The target is an HTH iclR-type domain-containing protein from Varibaculum, possibly just one domain of it: MIAVAEKRFKPGGFRRAVWEVEGAPTARFVALVLSVLADNAGFVEQPVFRVAEITGYNVRTVQRVLSRLVGAGVVQQFGLRFGAVRLIDRQSEVA

The starting design is a nanobody (VHH): DVQLQASGGGSVQAGGSLRLSCVASQNISLFWTMGWYRQVPGSQRERVALIGSNSIAYAGSVEGRFTISRDNAKNSIYLQMNNLKPEDSAVYYCRAIGYSDYWGQGTQVTVSS

Here is the predicted structure of the unmutated complex.
């Protein structure tokens, strides 16, 4: 079980980290939408539904992109089917 | 339909402890994420603690003092609240996220100086 203390989220740091590791336009758009949806601690709850609603992508596309962002070390998954995610906004946290 | 019942609230003096419980009407292993939230009148609900299959997160203001846990056999999550402060006074809600978003009824926590 991995436990983290929530800290103030910096959306610009997250966007820079994504742009450094992710070139695909679809993934960059999903990341941008996530950065707008994130709360002050960098969490997006129910990201699959909320991102699909805003982008117009289907649920499977959003899930696939979220998995890609997790694999790239810029998003942390909380729970099955991405019940929540944490956005990684600091250089020292990027894998 | 899923029902969540939160309990364990009450009044305590600062420095005291309380343990909140949330019992679900179905197997909690089916939910994607569960958590505890709190609300002071006139403010938005804030996340206190979040638990997924392999991950836990705490609000910075409660880190080190509160512990979220899950017991799949009892279909329950818990919030152990230690070293309570007056700022922790709020109505506490449990939440389960799955195919739908479920909220329990609140339980009042009041911490006196």
């Amino acid at each position: 079980m991995i436990a983290v203390a929530e800290k103030r989220f910096k959306p610009g740091g997250f966007r820079r980290a994504v742009w450094e590791v992710e070139g695909a336009p679809t993934a960059r758009f999903v990341a941008l939408v996530l950065s707008v949806l994130a709360d002050n601690a960098g969490f997006v709850e129910q990201p699959v539904f909320r991102v699909a609603e805003i982008t117009g992508y289907n649920v499977r596309t959003v899930q696939r992109v979220l998995s890609r962002l997790v694999g790239a070390g810029v998003v942390q998954q909380f729970g099955l089917r991405f019940g929540a995610v944490r956005l990684i906004d600091r250089q020292s946290e990027v894998a | 339909d899923v029902q969540l019942q939160a309990s364990g609230g009450g009044s305590v003096q600062a420095g005291g402890s309380l343990r909140l419980s949330c019992v679900a009407s179905q197997n909690i292993s089916l939910f994607w994420t569960m958590g505890w939230y709190r609300q002071v009148p006139g403010s938005q609900r804030e996340r206190v603690a979040l638990i997924g299959s392999n991950s836990i997160a705490y609000a910075g203001s409660v880190e080190g003092r509160f512990t979220i846990s899950r017991d799949n056999a009892k279909n329950s999550i818990y919030l152990q609240m230690n070293n309570l402060k007056p700022e922790d006074s709020a109505v506490y809600y449990c939440r389960a996220i799955g195919y739908s978003d479920y909220w329990g009824q609140g339980t009042q926590v009041t911490v006196s100086s």

Residues are numbered sequentially along each chain, not by an antibody scheme. The binder's CDR2 pairs backbone to backbone with the target's N-terminal strand, from I2 to E6, and covers target F43 and F78. CDR1 lies along the target's L80–R81 loop, while framework and CDR3 residues face a polar patch of target E6, D39, E45 and Q46.

All structures and outcomes here are computed, not measured, with binding judged from the modelled interfaces. Each variant is made from and compared with the reference, the best design so far.

## Variant 1: R95Q

Binder R95, in CDR3, forms a salt bridge with target E45 and a hydrogen bond with Q46. In the presence of R95Q, predicted binding is greatly diminished, and the variant finds no reliable pose. Glutamine is shorter and neutral, so losing the charge pair is the likely cause. The starting design remains the reference.

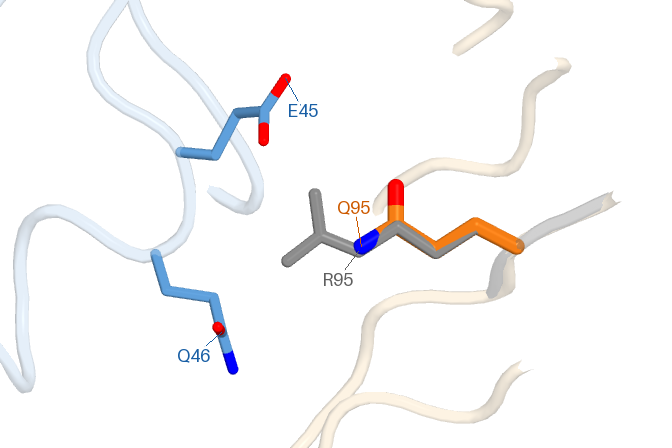
R95Q laid onto the earlier design's pose near target E45 and Q46, with the old side chain gray, the new one orange and target residues blue. Throughout, dashed lines are the polar contacts of just the one model drawn; only those that persist from model to model count as bonds in the text.

## Variant 2: I56F

In CDR2, binder I56 rests against target M1 and A3, and its backbone pairs with I2 and V4. The replacement is predicted to be unfavorable and is dropped. The complex cannot be modelled with confidence, perhaps because a rigid ring fits poorly beside the paired strands.

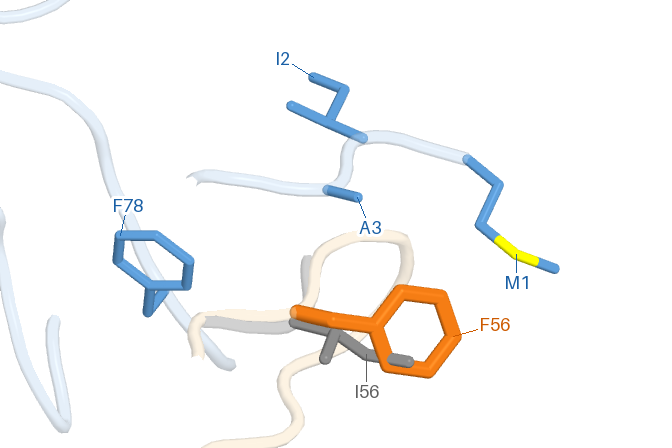
I56F with target M1, I2, A3 and F78.

## Variant 3: A57I

Binder A57, also in CDR2, sets its methyl group against target F43 and F78. The A57I variant's predicted affinity decreases, and the reference stands. No dependable pose emerges, which may mean that these rings leave too little room for a larger side chain.

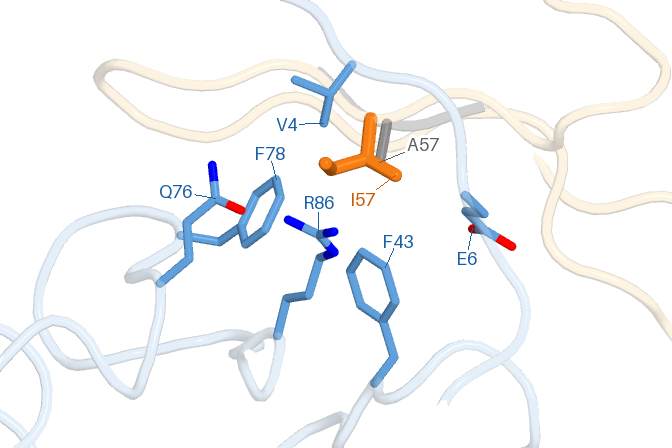
A57I with target V4, E6, F43, Q76, F78 and R86.

## Variant 4: T33V

Binder T33, in CDR1, hydrogen-bonds to the backbone of target F78 and touches G83. In a word, the prediction for T33V is better, and it becomes the reference. Valine keeps threonine's shape but trades the hydroxyl for a methyl, and it lies against both F78 and G83. Nonpolar contact seems to be worth more here than the hydrogen bond.

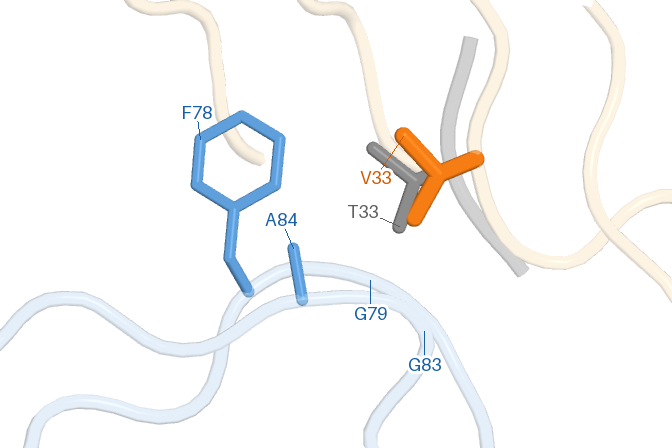
T33V with target F78, G79, G83 and A84.

## Variant 5: Y99R

Binder Y99, in CDR3, hydrogen-bonds to target R81. The computed effect of Y99R on binding is about neutral, so it is not kept. Arginine makes no lasting contact with the target, suggesting that the bond to R81 contributes little.

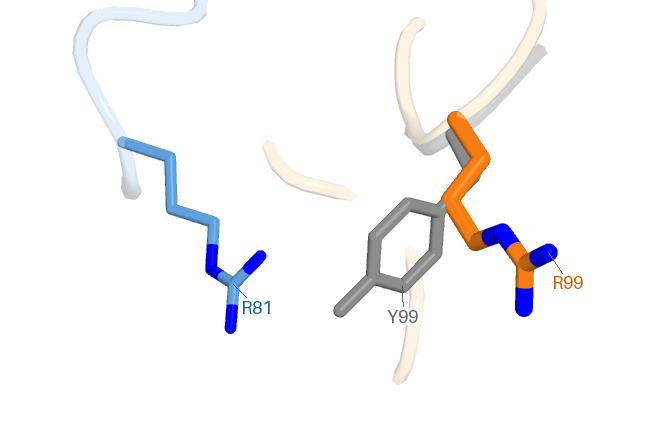
Y99R with target R81.

## Variant 6: F31L

Binder F31, in CDR1, only grazes target L80. With F31L, predicted binding is greatly enhanced, making this the new reference. L31 nestles against target L80 and R81, taking over from binder W32, and forms a backbone hydrogen bond with R81. In CDR2, S55 gains a hydrogen bond to target Q76, and Y58 recovers the backbone pairing with V4 and E6 seen in the starting design. The smaller side chain probably lets CDR1 settle against the target loop, improving the wider fit.

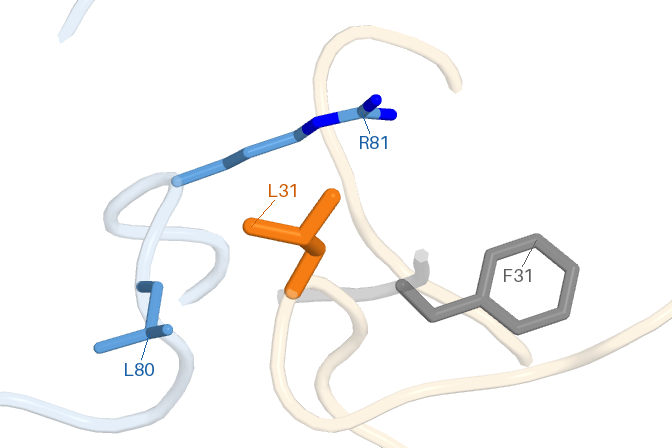
F31L with target L80 and R81, the old binder laid onto the new pose.

## Variant 7: I56T

Binder I56 still contacts target M1 and A3 and pairs with I2 and V4. The replacement is predicted to be strongly unfavorable and is discarded. T56 merely brushes target F78. Binder N54 and Y58 lose their backbone bonds to target I2 and V4, respectively, and binder R47 loses its salt bridge with E6. Isoleucine's larger nonpolar surface apparently helps hold the target's N-terminal strand in place.

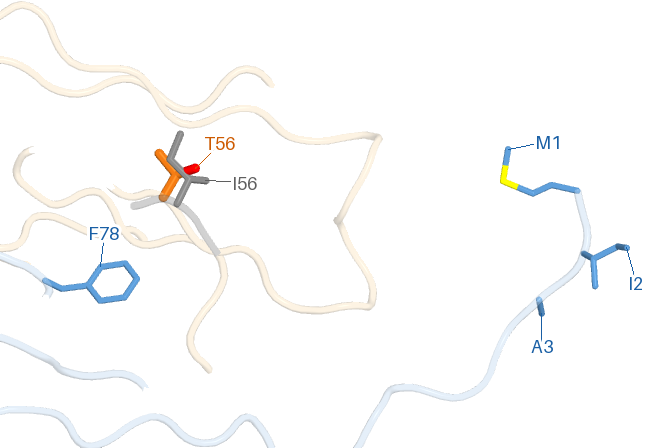
I56T with target M1, I2, A3 and F78.

## Variant 8: I56F

This replacement is now made in the F31L/T33V reference, where binder I56 lies along target M1 to V4. Predicted affinity decreases sharply, and isoleucine stays. F56 still touches target M1 and A3, but both it and binder Y58 lose their backbone pairing with the strand. Together with I56T, this suggests that the position needs the right shape as well as hydrophobicity.

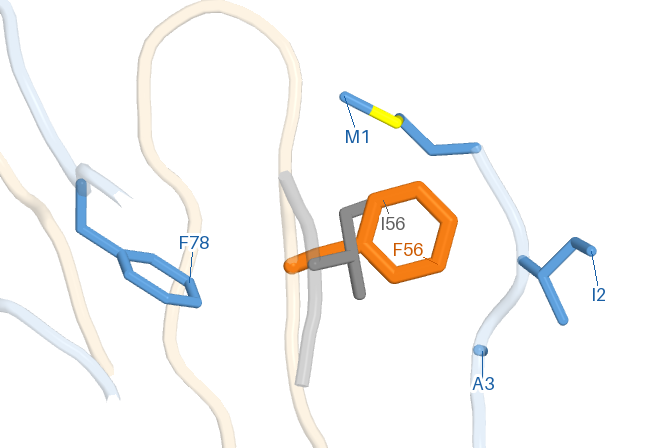
I56F with target M1, I2, A3 and F78.

## Variant 9: Y58N

Binder Y58, in CDR2, makes backbone hydrogen bonds with target V4 and E6. The prediction for Y58N, put briefly, is far worse, and the reference is unchanged. N58 has no persistent contact, and binder S53, I56 and E63 lose their contacts with target L80, A3 and A5, respectively. Asparagine favors strand geometry less than tyrosine does, which may explain how a side-chain change undoes backbone bonds.

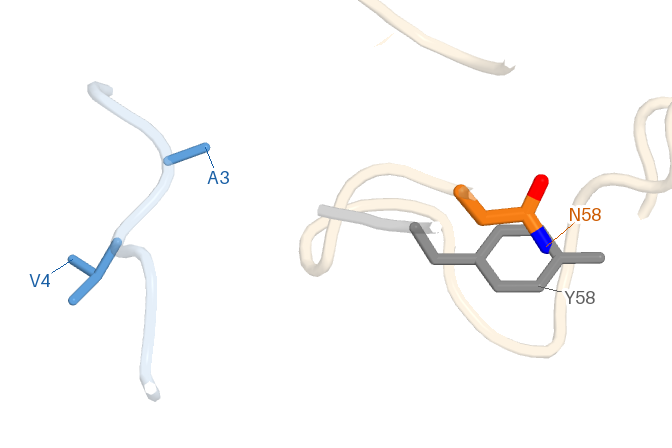
Y58N with target A3 and V4.

## Variant 10: A57M

Binder A57 sits against the rings of target F43 and F78. The computed effect of A57M is strongly unfavorable for binding, so alanine is retained. Methionine keeps those contacts and also reaches target V4 and E6. As with A57I, crowding is a plausible cause: touching more residues need not mean fitting better.

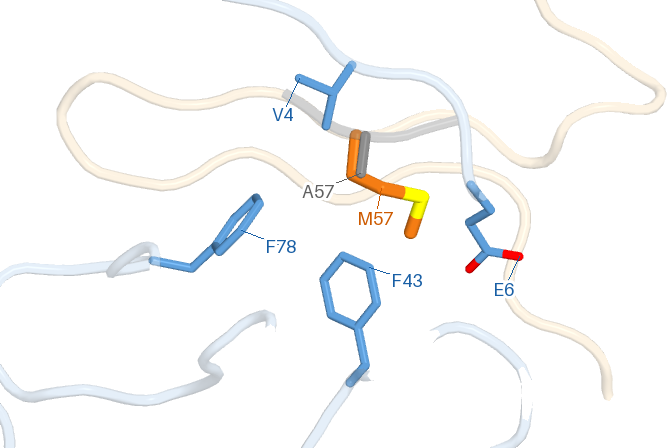
A57M with target V4, E6, F43 and F78.

## Variant 11: R95L

In the current reference, binder R95 is salt-bridged to target E45. With R95L, modelled binding is severely diminished, and the replacement is dropped. The binder's placement becomes uncertain, probably because leucine offers the carboxylate neither a charge nor a hydrogen bond.

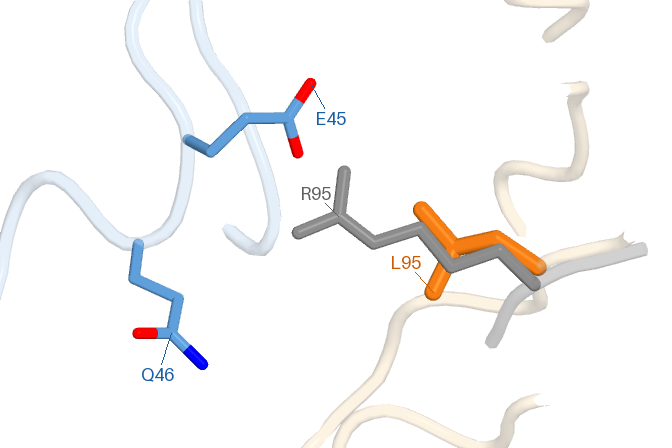
R95L with target E45 and Q46.

## Variant 12: Y58F

Binder Y58 pairs through its backbone with target V4 and E6. Y58F has essentially no predicted effect, and tyrosine stays. F58 preserves the same backbone bonds. Read alongside Y58N, this suggests that the hydroxyl is dispensable and that a strand-favoring aromatic residue is what counts.

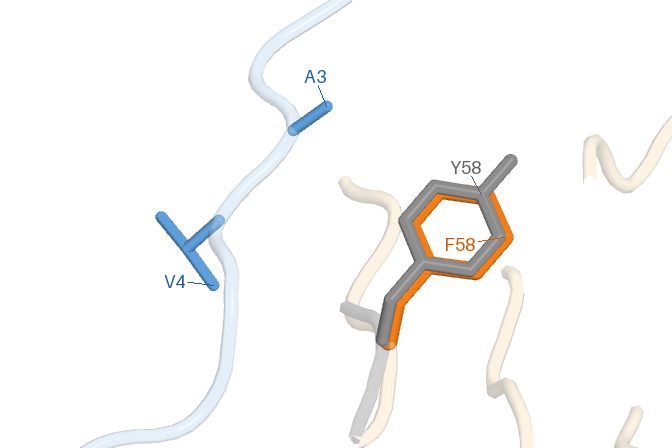
Y58F with target A3 and V4.

## Variant 13: L31N

Binder L31 lies against target L80 and R81, with a backbone bond to R81. The L31N variant's predicted affinity is roughly maintained, so the reference keeps leucine. N31 retains these contacts and adds a backbone bond with L80. Since a polar residue of similar size does as well, the gain over phenylalanine probably reflects size more than hydrophobicity.

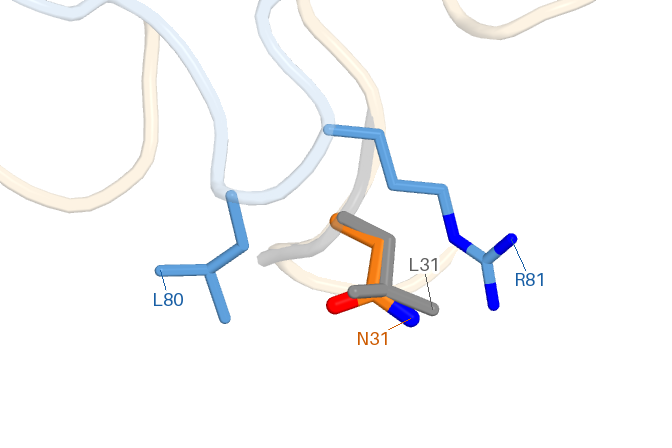
L31N with target L80 and R81.

## Variant 14: R95N

This is another replacement of binder R95, the salt-bridge partner of target E45. Summed up, the prediction is much worse, and arginine remains. Again the model yields no trustworthy arrangement of the two chains. Polar and nonpolar neutral residues fare alike here, pointing to a need for arginine's charge, its reach or both.

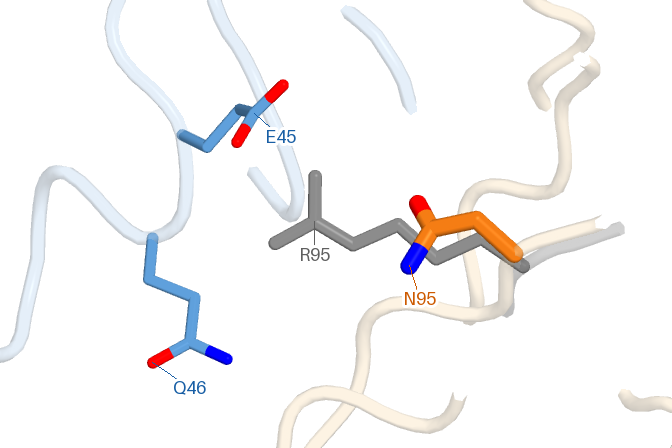
R95N with target E45 and Q46.

## Variant 15: V33N

Binder V33 rests against target F78 and G83. The computed effect of V33N is unfavorable, and valine is kept. N33 hydrogen-bonds to the backbone of target F78 and A84 and still touches G83. However, binder L31 loses its side-chain contact with L80 and R81, and Y99 with R81, while W32 moves against R81 and G83. As with threonine, the polar bonds seem a poor substitute for valine's fit against F78.

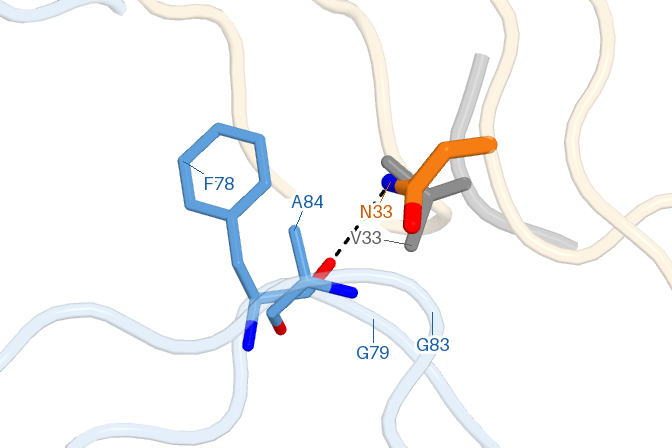
V33N with target F78, G79, G83 and A84.

## Variant 16: G98N

Binder G98, in CDR3, has no consistent contact with the target. In the presence of G98N, predicted binding appears unaffected, and the replacement is not carried forward. Asparagine reaches target R81, but this contact evidently adds little.

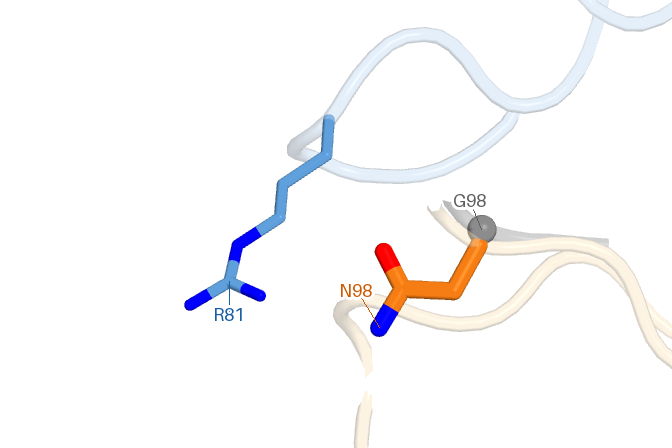
G98N with target R81.

## Variant 17: D101S

Binder D101, in CDR3, touches target Q46. D101S is predicted to be favorable and becomes the reference. Serine keeps that contact while the loop's other contacts shift. Binder R95 regains its hydrogen bond to Q46, and I97 leaves Q46. Binder Y99 moves from target R81 to V48 and bonds to Q46 through its backbone. Removing a negative charge near target E45 may free R95 and let CDR3 settle, though the smaller side chain could also contribute.

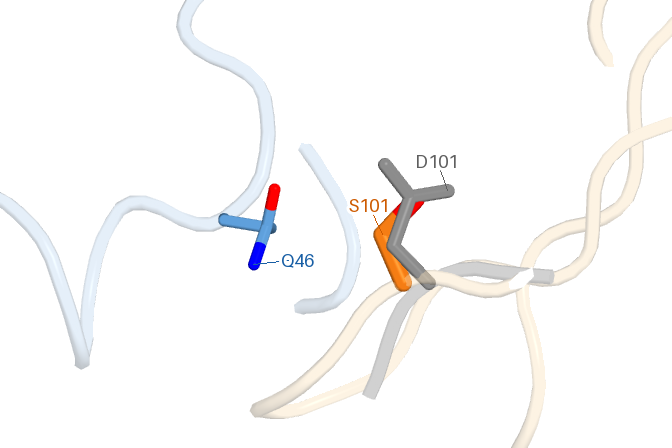
D101S with target Q46.

## The resulting design

The best design overall is F31L/T33V/D101S: DVQLQASGGGSVQAGGSLRLSCVASQNISLLWVMGWYRQVPGSQRERVALIGSNSIAYAGSVEGRFTISRDNAKNSIYLQMNNLKPEDSAVYYCRAIGYSSYWGQGTQVTVSS

Its predicted binding is far better than that of the starting design, and its interface is modelled with confidence. In this complex, binder Y99 lies against the helical target residues V48, F49 and V59.

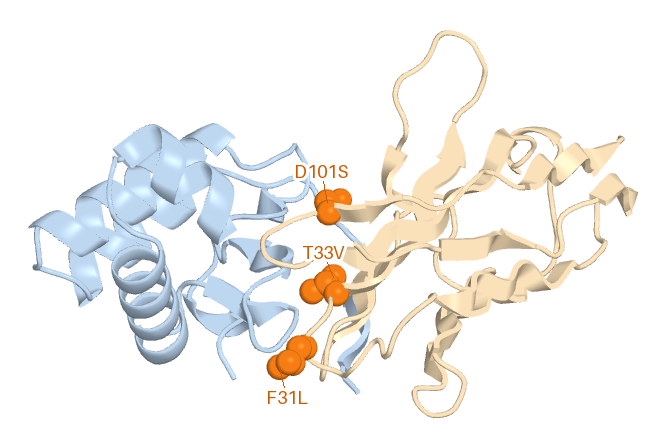
The whole final complex, with the target pale blue, the binder pale orange and the side chains that differ from the start as orange spheres.

## What this target wants

The predictions favor a binder that pairs with the target's N-terminal strand and answers its acidic patch. In CDR2, that means isoleucine at 56, a small alanine at 57 against target F43 and F78, and tyrosine or phenylalanine at 58. Opposite target E45, they favor arginine at 95. Binder R47, Y37 and L50 also contact this face, but their importance is untested.

In CDR1, the models prefer a medium-sized residue at 31, leucine or asparagine, against target L80 and R81, and nonpolar valine at 33. In CDR3, they prefer serine to aspartate at 101. Positions 98 and 99 tolerate the replacements tried, although both were tested before D101S shifted the loop's contacts.

The changes to avoid, by these predictions, are neutral residues at 95, a ring or a small polar residue at 56, added bulk at 57, asparagine at 58, phenylalanine at 31 and polar residues at 33.